The target is a cupin domain-containing protein from Natrinema.

Target sequence: MTYSVTDPEDLEPVADRPCDLRRLSEAAGLDSVAINRFAAAPGEQLPLAYHYHETQEEAFVVCSGTLRVETPDGEFEVAEGSMFAASPEAPHRAYNPADANDPVSVIAIGAPPVDGDAVPYETGE

Starting antibody Fv, with each chain numbered sequentially: VH: QVQLQQSGAELVRPGTSVKVSCKASGYTSNSNVMEWIKQRPGQGLEWIGVILSRLDLTNYNEKFRVKATLTADKSSSTAYMQLSSLTSDDSAVYFCARLRFKYWGQGTLVTVSA VL: DIVMTQAAPSVPVTPGESVSISCRSSKSLDDGEGEIALFWFLQRPGQSPQVLIYRASSRSSGVPDRFSGSGSGTAFTLRISRVEAEDVGVYYCMQGLQPPLTFGSGTRLEIK

The two are predicted to dock like this:
């Protein structure tokens, strides 16, 4: 397929996830990048909990609402229209705070597209 | 071809410190993440912690947070583990591992003897 | 901490036969992306551990297909078919879901 348009609302949400996940790049047949739409209600987080990727670069583009990202360097607020990026081997946790007024909608982009690349990390001293 | 090469066996006295090295080569040198694991004789495996040297981050098993200090020298692709205030309970083989435990060093025997 | 339990400290096997080794976790190892954070290792006498299985059922490269993993949630099994003499050693499960990463106590495979 040379060209396609994929609307996340035409896809079924992936079952048993901590927030609403729609797999855009898979539905579009793209093989060189992973592109997903996440929608997180107040108090929800994006998969995974505090983690890093061994090889994947990851970016979150905020389509609506505000994304909060916890990192070892502190917390980031990522406004609507802005992008958060994480290099490989850089731990982070992306979430929508429980006291938020609105859901956050995010396009997550990962390259290379790898399964099982995420590694759990917890803040230590 | 050895991908992770650890320093040699150590015979040390109680109350001293020891530093174990683990040098990555070949494919494993493309990572900046090193795991460390303890195995006492005839016993199982314990995770000590991990160092992410790209950002100088560590995450320790709380059991080892005072005992072990993980460091790395990126220019030589070498990670280090220092064990302090040694006691007989620290006598063990210590392994480094990389790429989600796909590659392991050969182990370093540390013997703490009065 | 997630406790990993291998109830059998050893299992005997006749060469050429099959054996199963069990592992249980104190918490589900299903992650938030539909993967299972369970590893199996073999440590042969005098050697470093070697990963056999990751994600509960995926064989690491170079591992013979007579090794297979199964299970989800809190219960996991490593199956070894057509056991060979080189399979002798201690088998460990490990959870990779959250730090501290924790291992089972090991199950020794013994040839009868």

All structures and changes in binding here are a computational model's predictions, not measurements.

## Variant 1

Problem: Heavy- and light-chain residues are marked H: and L:, and target residues have no prefix. What does L:E33M in CDR-L1 do?

Solution: Predicted affinity rises, and this becomes the template, the design on which further substitutions are made. Glutamate lies against P47 and L48, with a backbone hydrogen bond to R17. Methionine keeps that packing, also reaches L21 and F38, and bonds through its backbone to R23 instead. A flexible nonpolar chain probably suits this hydrophobic patch better, outweighing a lost backbone bond from H:T58 to Y121.

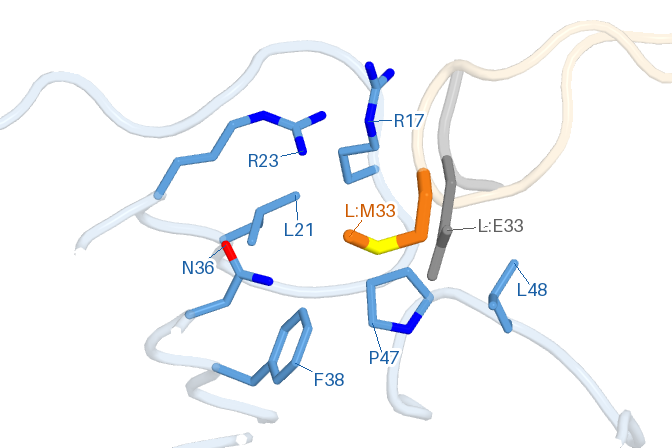
L:E33M near L21, R23, F38, P47 and L48, with the old side chain gray, the new one orange and target residues blue. In every panel, a dashed line is a polar contact in that particular model; the text counts only contacts that most of the models share.

## Variant 2

Problem: How does H:N32G in CDR-H1 fare?

Solution: Predicted affinity holds steady, and the template stays. Asparagine bonds to E89 through both backbone and side chain. Glycine keeps the backbone bond, while H:R54 now packs against E89, so the amide appears dispensable.

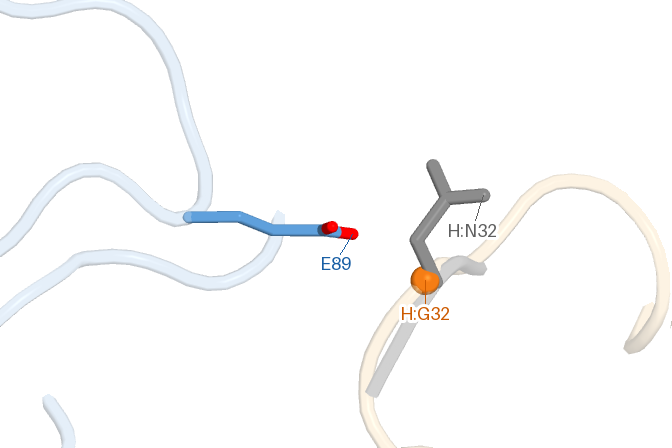
H:N32G beside E89.

## Variant 3

Problem: What follows from H:L99N in CDR-H3?

Solution: Predicted affinity falls, so leucine stays. Either residue only grazes E54. Elsewhere H:L57 gains packing on Y121 and H:N59 bonds to its backbone, so the contacts do not explain the loss.

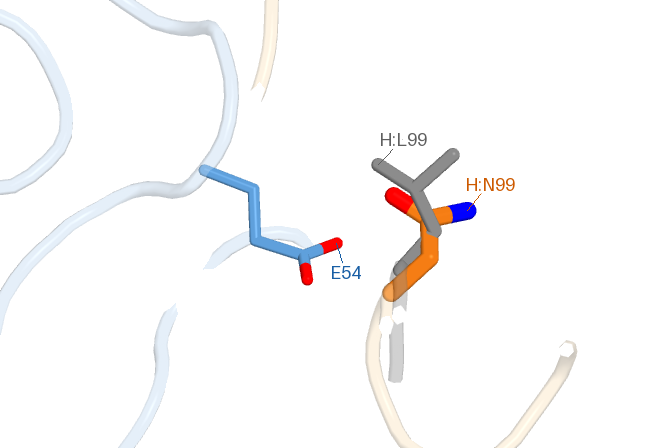
H:L99N near E54.

## Variant 4

Problem: What happens with L:M33R in CDR-L1?

Solution: Predicted affinity falls sharply, and methionine is retained. The model cannot place this variant reliably, so its contacts are unknown. Arginine plausibly fits poorly among L21, F38, P47 and L48, especially with the positive R23 nearby.

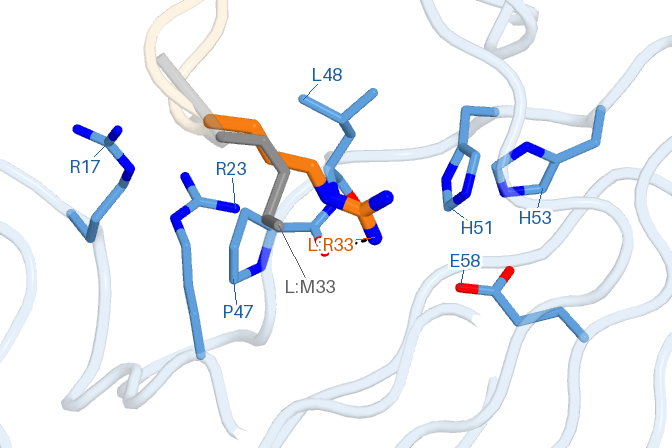
L:M33R with R17, R23, P47 and L48.

## Variant 5

Problem: What is the effect of L:P99V in CDR-L3?

Solution: Predicted affinity rises, giving a new template. Proline rests on P120 and E122. Valine covers these and Y121 too, and H:N59 gains packing against E122. The branched side chain, or the freer backbone, may fit this stretch more closely.

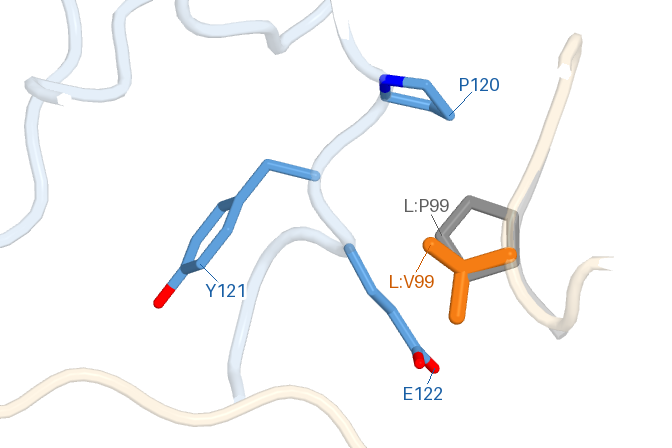
L:P99V against P120, Y121 and E122.

## Variant 6

Problem: How do H:N32G, H:T58A in CDR-H2 and L:M33E perform together?

Solution: Predicted affinity falls, and none is adopted. H:G32 keeps its backbone bond to E89, while H:A58 loses threonine's faint contact with Y121 and E125. L:E33 retains P47 and L48 but gives up L21, F38 and the bond to R23. Variants 1 and 2 make this reversion the likeliest cause, though H:T58A is never tested alone.

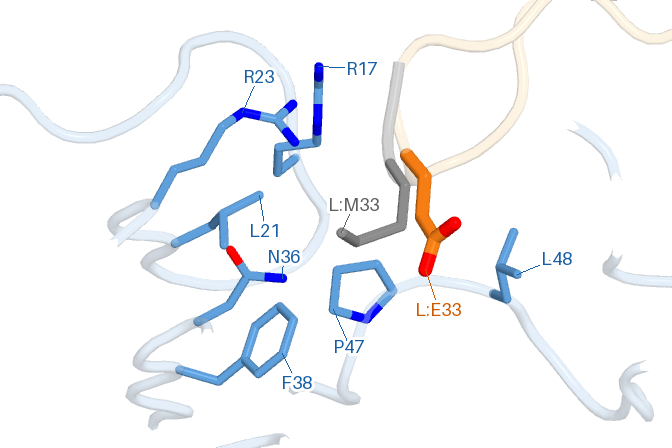
L:M33E near L21, R23, F38, P47 and L48.

## Variant 7

Problem: What does H:L99N do now that the template carries L:V99?

Solution: Again predicted affinity falls, and leucine remains. Contact with E54 is marginal before and after. Leucine may instead support the shape of CDR-H3 in a way that polar asparagine cannot.

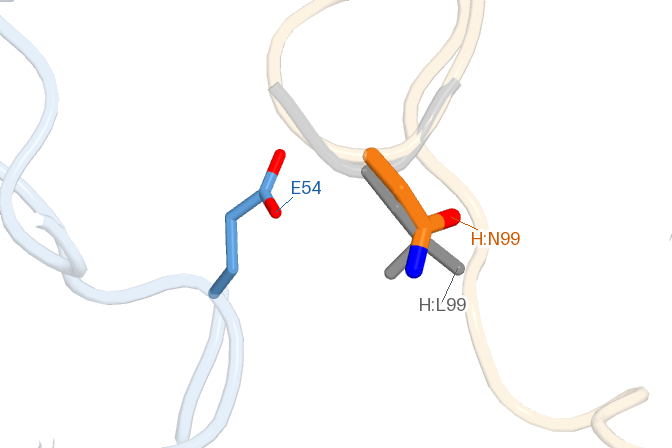
H:L99N near E54.

## Variant 8

Problem: How does H:L52R in CDR-H2 fare?

Solution: A large fall in predicted affinity leaves the template unchanged. Leucine nestles against the rings of Y52 and P91, whereas the arginine variant has no dependable modelled position. A long, charged side chain is probably hard to accommodate there.

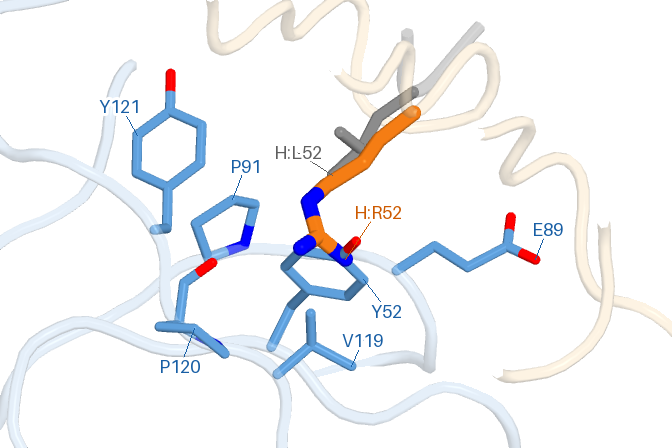
H:L52R laid onto the template's pose, with Y52, E89, P91 and Y121.

## Variant 9

Problem: What comes of L:D30P in CDR-L1?

Solution: Predicted affinity falls steeply, and proline is not kept. Aspartate has no consistent target contact, and proline just brushes D16 and L48, which hardly explains the drop. Its rigid ring may distort the loop that presents L:M33.

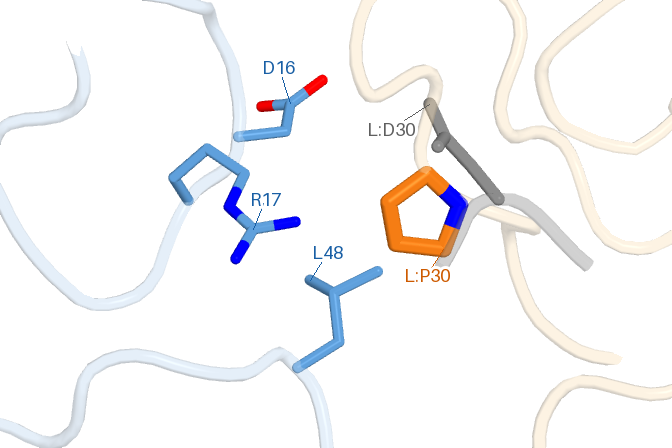
L:D30P near D16, R17 and L48.

## Variant 10

Problem: What results from combining H:N32G, L:D30L and, in CDR-L3, L:Q98E?

Solution: Predicted affinity rises, and all three enter the template. H:G32 preserves the backbone bond to E89, and H:R54 gains packing there. L:L30 lightly touches R17, where aspartate made no lasting contact, and L:E98 skims P120 as glutamine did. These small shifts offer no clear explanation. H:N32G alone was neutral on an earlier template, and neither light-chain substitution is isolated, so the credit stays with the set.

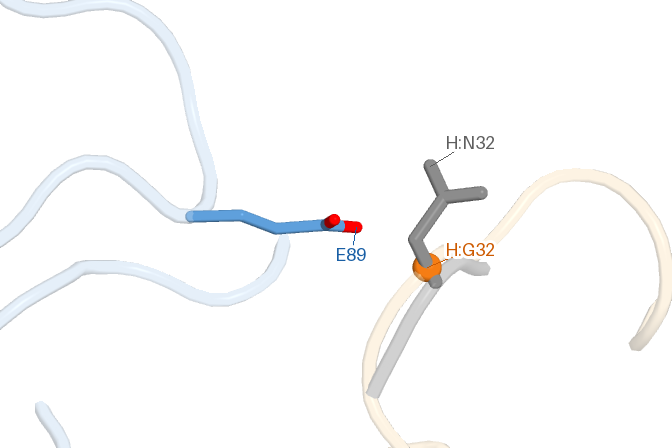
H:N32G beside E89.

## Variant 11

Problem: How does CDR-H2 respond to H:L52F, H:L55I and H:N59M together?

Solution: Predicted affinity falls a long way, and the set is dropped. In the template, H:L52 meets Y52 and P91, H:L55 meets A90, and H:N59 lies along Y121 and E122, bonding to the E122 backbone. The variant's placement is too uncertain to read contacts from. Phenylalanine may crowd its site and methionine lacks the bonding amide, but the effects cannot be separated.

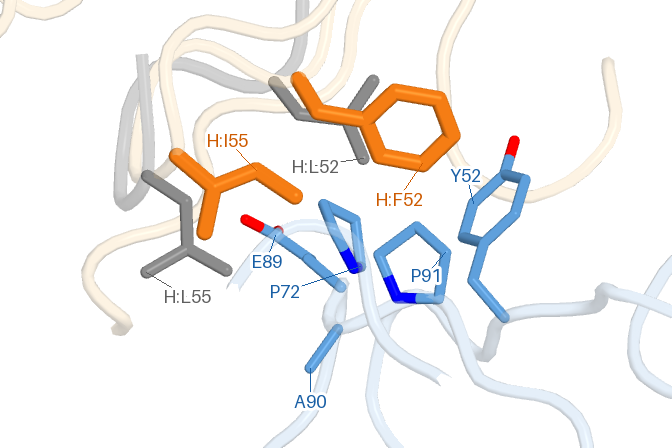
H:L52F and H:L55I near Y52, A90 and P91.

## Variant 12

Problem: What does the charge reversal L:E35R in CDR-L1 do?

Solution: Predicted affinity falls, so glutamate stays. Arginine trades glutamate's hydrogen bond to the G116 backbone for a salt bridge with D115. The backbone bond may be worth more, perhaps because L:R55 already pairs with D115.

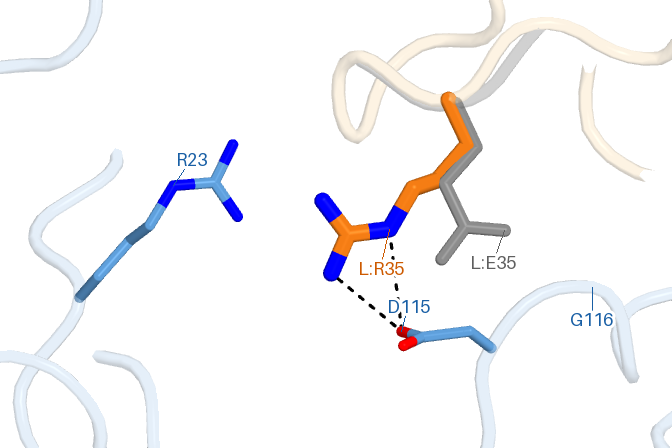
L:E35R with R23, D115 and G116.

## Variant 13

Problem: What is the effect of H:N59L in CDR-H2?

Solution: The fall in predicted affinity is large, and asparagine is retained. Leucine still touches Y121 but loses the packing on E122 and the bond to its backbone. L:V99 also loses contact with Y121. Since the side chains are similar in size, the polar amide seems to be what secures this stretch.

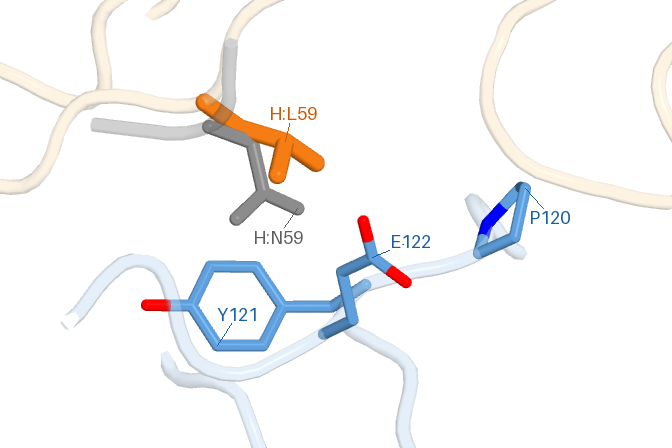
H:N59L beside P120, Y121 and E122.

## Variant 14

Problem: How does H:L57F in CDR-H2 compare with the template?

Solution: Predicted affinity falls, and leucine stays. Both side chains contact P72, P91 and Y121, and H:L52 even gains packing on E89. The contacts leave the loss unexplained, though a broad, rigid ring may fit less comfortably.

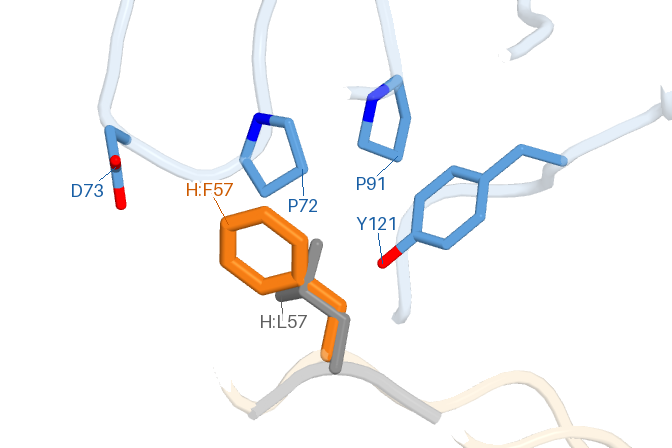
H:L57F among P72, P91 and Y121.

## Variant 15

Problem: What happens when H:L55Q and H:L57I in CDR-H2 join L:G96I in CDR-L3?

Solution: Together they make predicted affinity fall, and none carries forward. H:Q55 still meets A90, and H:I57 still meets P72, P91 and Y121. L:I96 packs against P120, which glycine only grazed, and L:L101 gains packing there too. Meanwhile L:R55 gains a bond to the D115 backbone, but L:Y54 loses its packing on D115 and L:E35 comes close to that like charge. This rearrangement may offset the added packing, though no single substitution can be blamed.

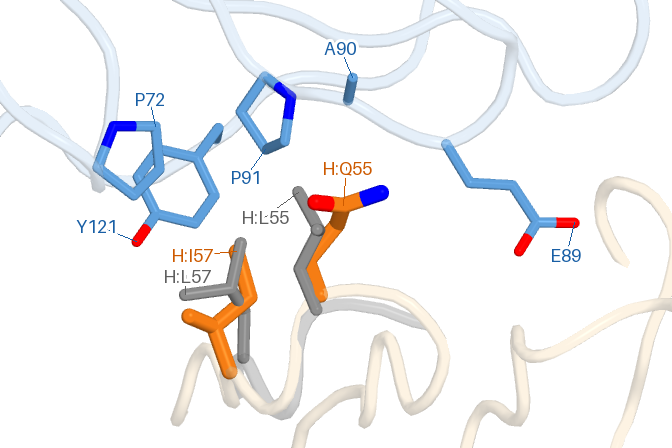
H:L55Q and H:L57I near P72, A90, P91 and Y121.

## Variant 16

Problem: What follows from L:L101K in CDR-L3?

Solution: Predicted affinity falls, and the template stands. Leucine's light touch on P120 becomes lysine's on V119. H:R100 gains a backbone bond to E54 and L:R55 one to the D115 backbone, but again L:Y54 loses its packing on D115 and L:E35 nears that acid. A charge beside nonpolar V119 and P120 may unsettle the region.

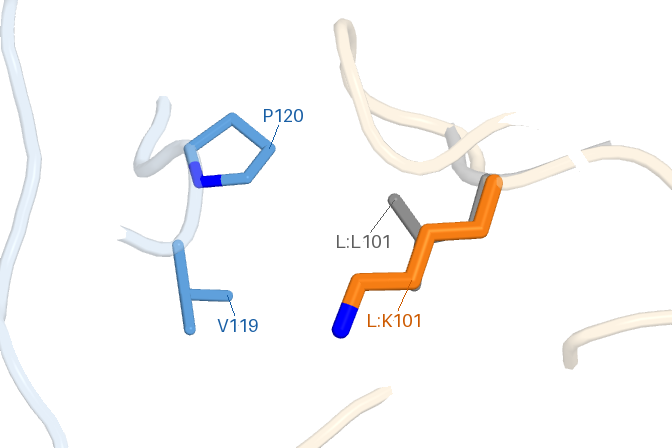
L:L101K near V119 and P120.

## The resulting design

The best design overall is variant 10, carrying H:N32G, L:D30L, L:E33M, L:Q98E and L:P99V. Its predicted affinity is far above that of the starting Fv, and its modelled interface is moderately confident.

Final sequence: VH: QVQLQQSGAELVRPGTSVKVSCKASGYTSNSGVMEWIKQRPGQGLEWIGVILSRLDLTNYNEKFRVKATLTADKSSSTAYMQLSSLTSDDSAVYFCARLRFKYWGQGTLVTVSA VL: DIVMTQAAPSVPVTPGESVSISCRSSKSLLDGMGEIALFWFLQRPGQSPQVLIYRASSRSSGVPDRFSGSGSGTAFTLRISRVEAEDVGVYYCMQGLEVPLTFGSGTRLEIK

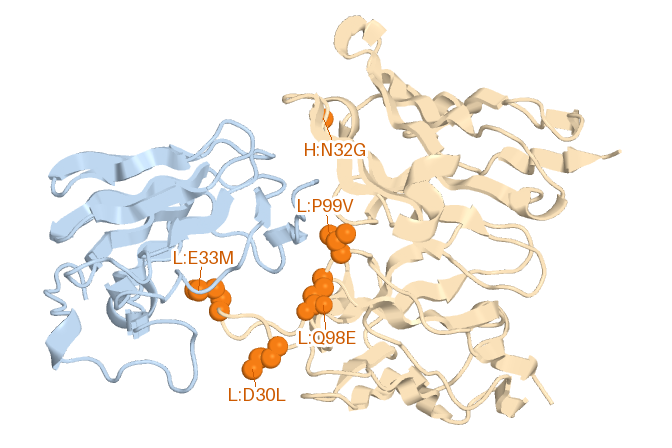
The final complex, with the target pale blue, the binder pale orange and side chains that differ from the start as orange spheres.

## What the target wants

The predictions favor a flexible hydrophobic side chain at L:33, with methionine spanning L21, F38, P47 and L48. Along P120 to E122, they favor valine at L:99 for packing and asparagine at H:59 for a hydrogen bond to the target's backbone. Leucines at H:52, H:55 and H:57 suit the surface formed by Y52, P72, A90, P91 and Y121.

Polar contacts complete the modelled interface. E89 pairs with H:R54 and the backbone of H:32, where glycine suffices. D115 engages L:Y54 and L:R55, and the G116 backbone bonds to L:E35.

The predictions argue against charged residues at L:33, arginine at H:52 or L:35, leucine at H:59 and phenylalanine at H:57. They also disfavor proline at L:30, asparagine at H:99 and lysine at L:101, even though these positions make little direct contact with the target.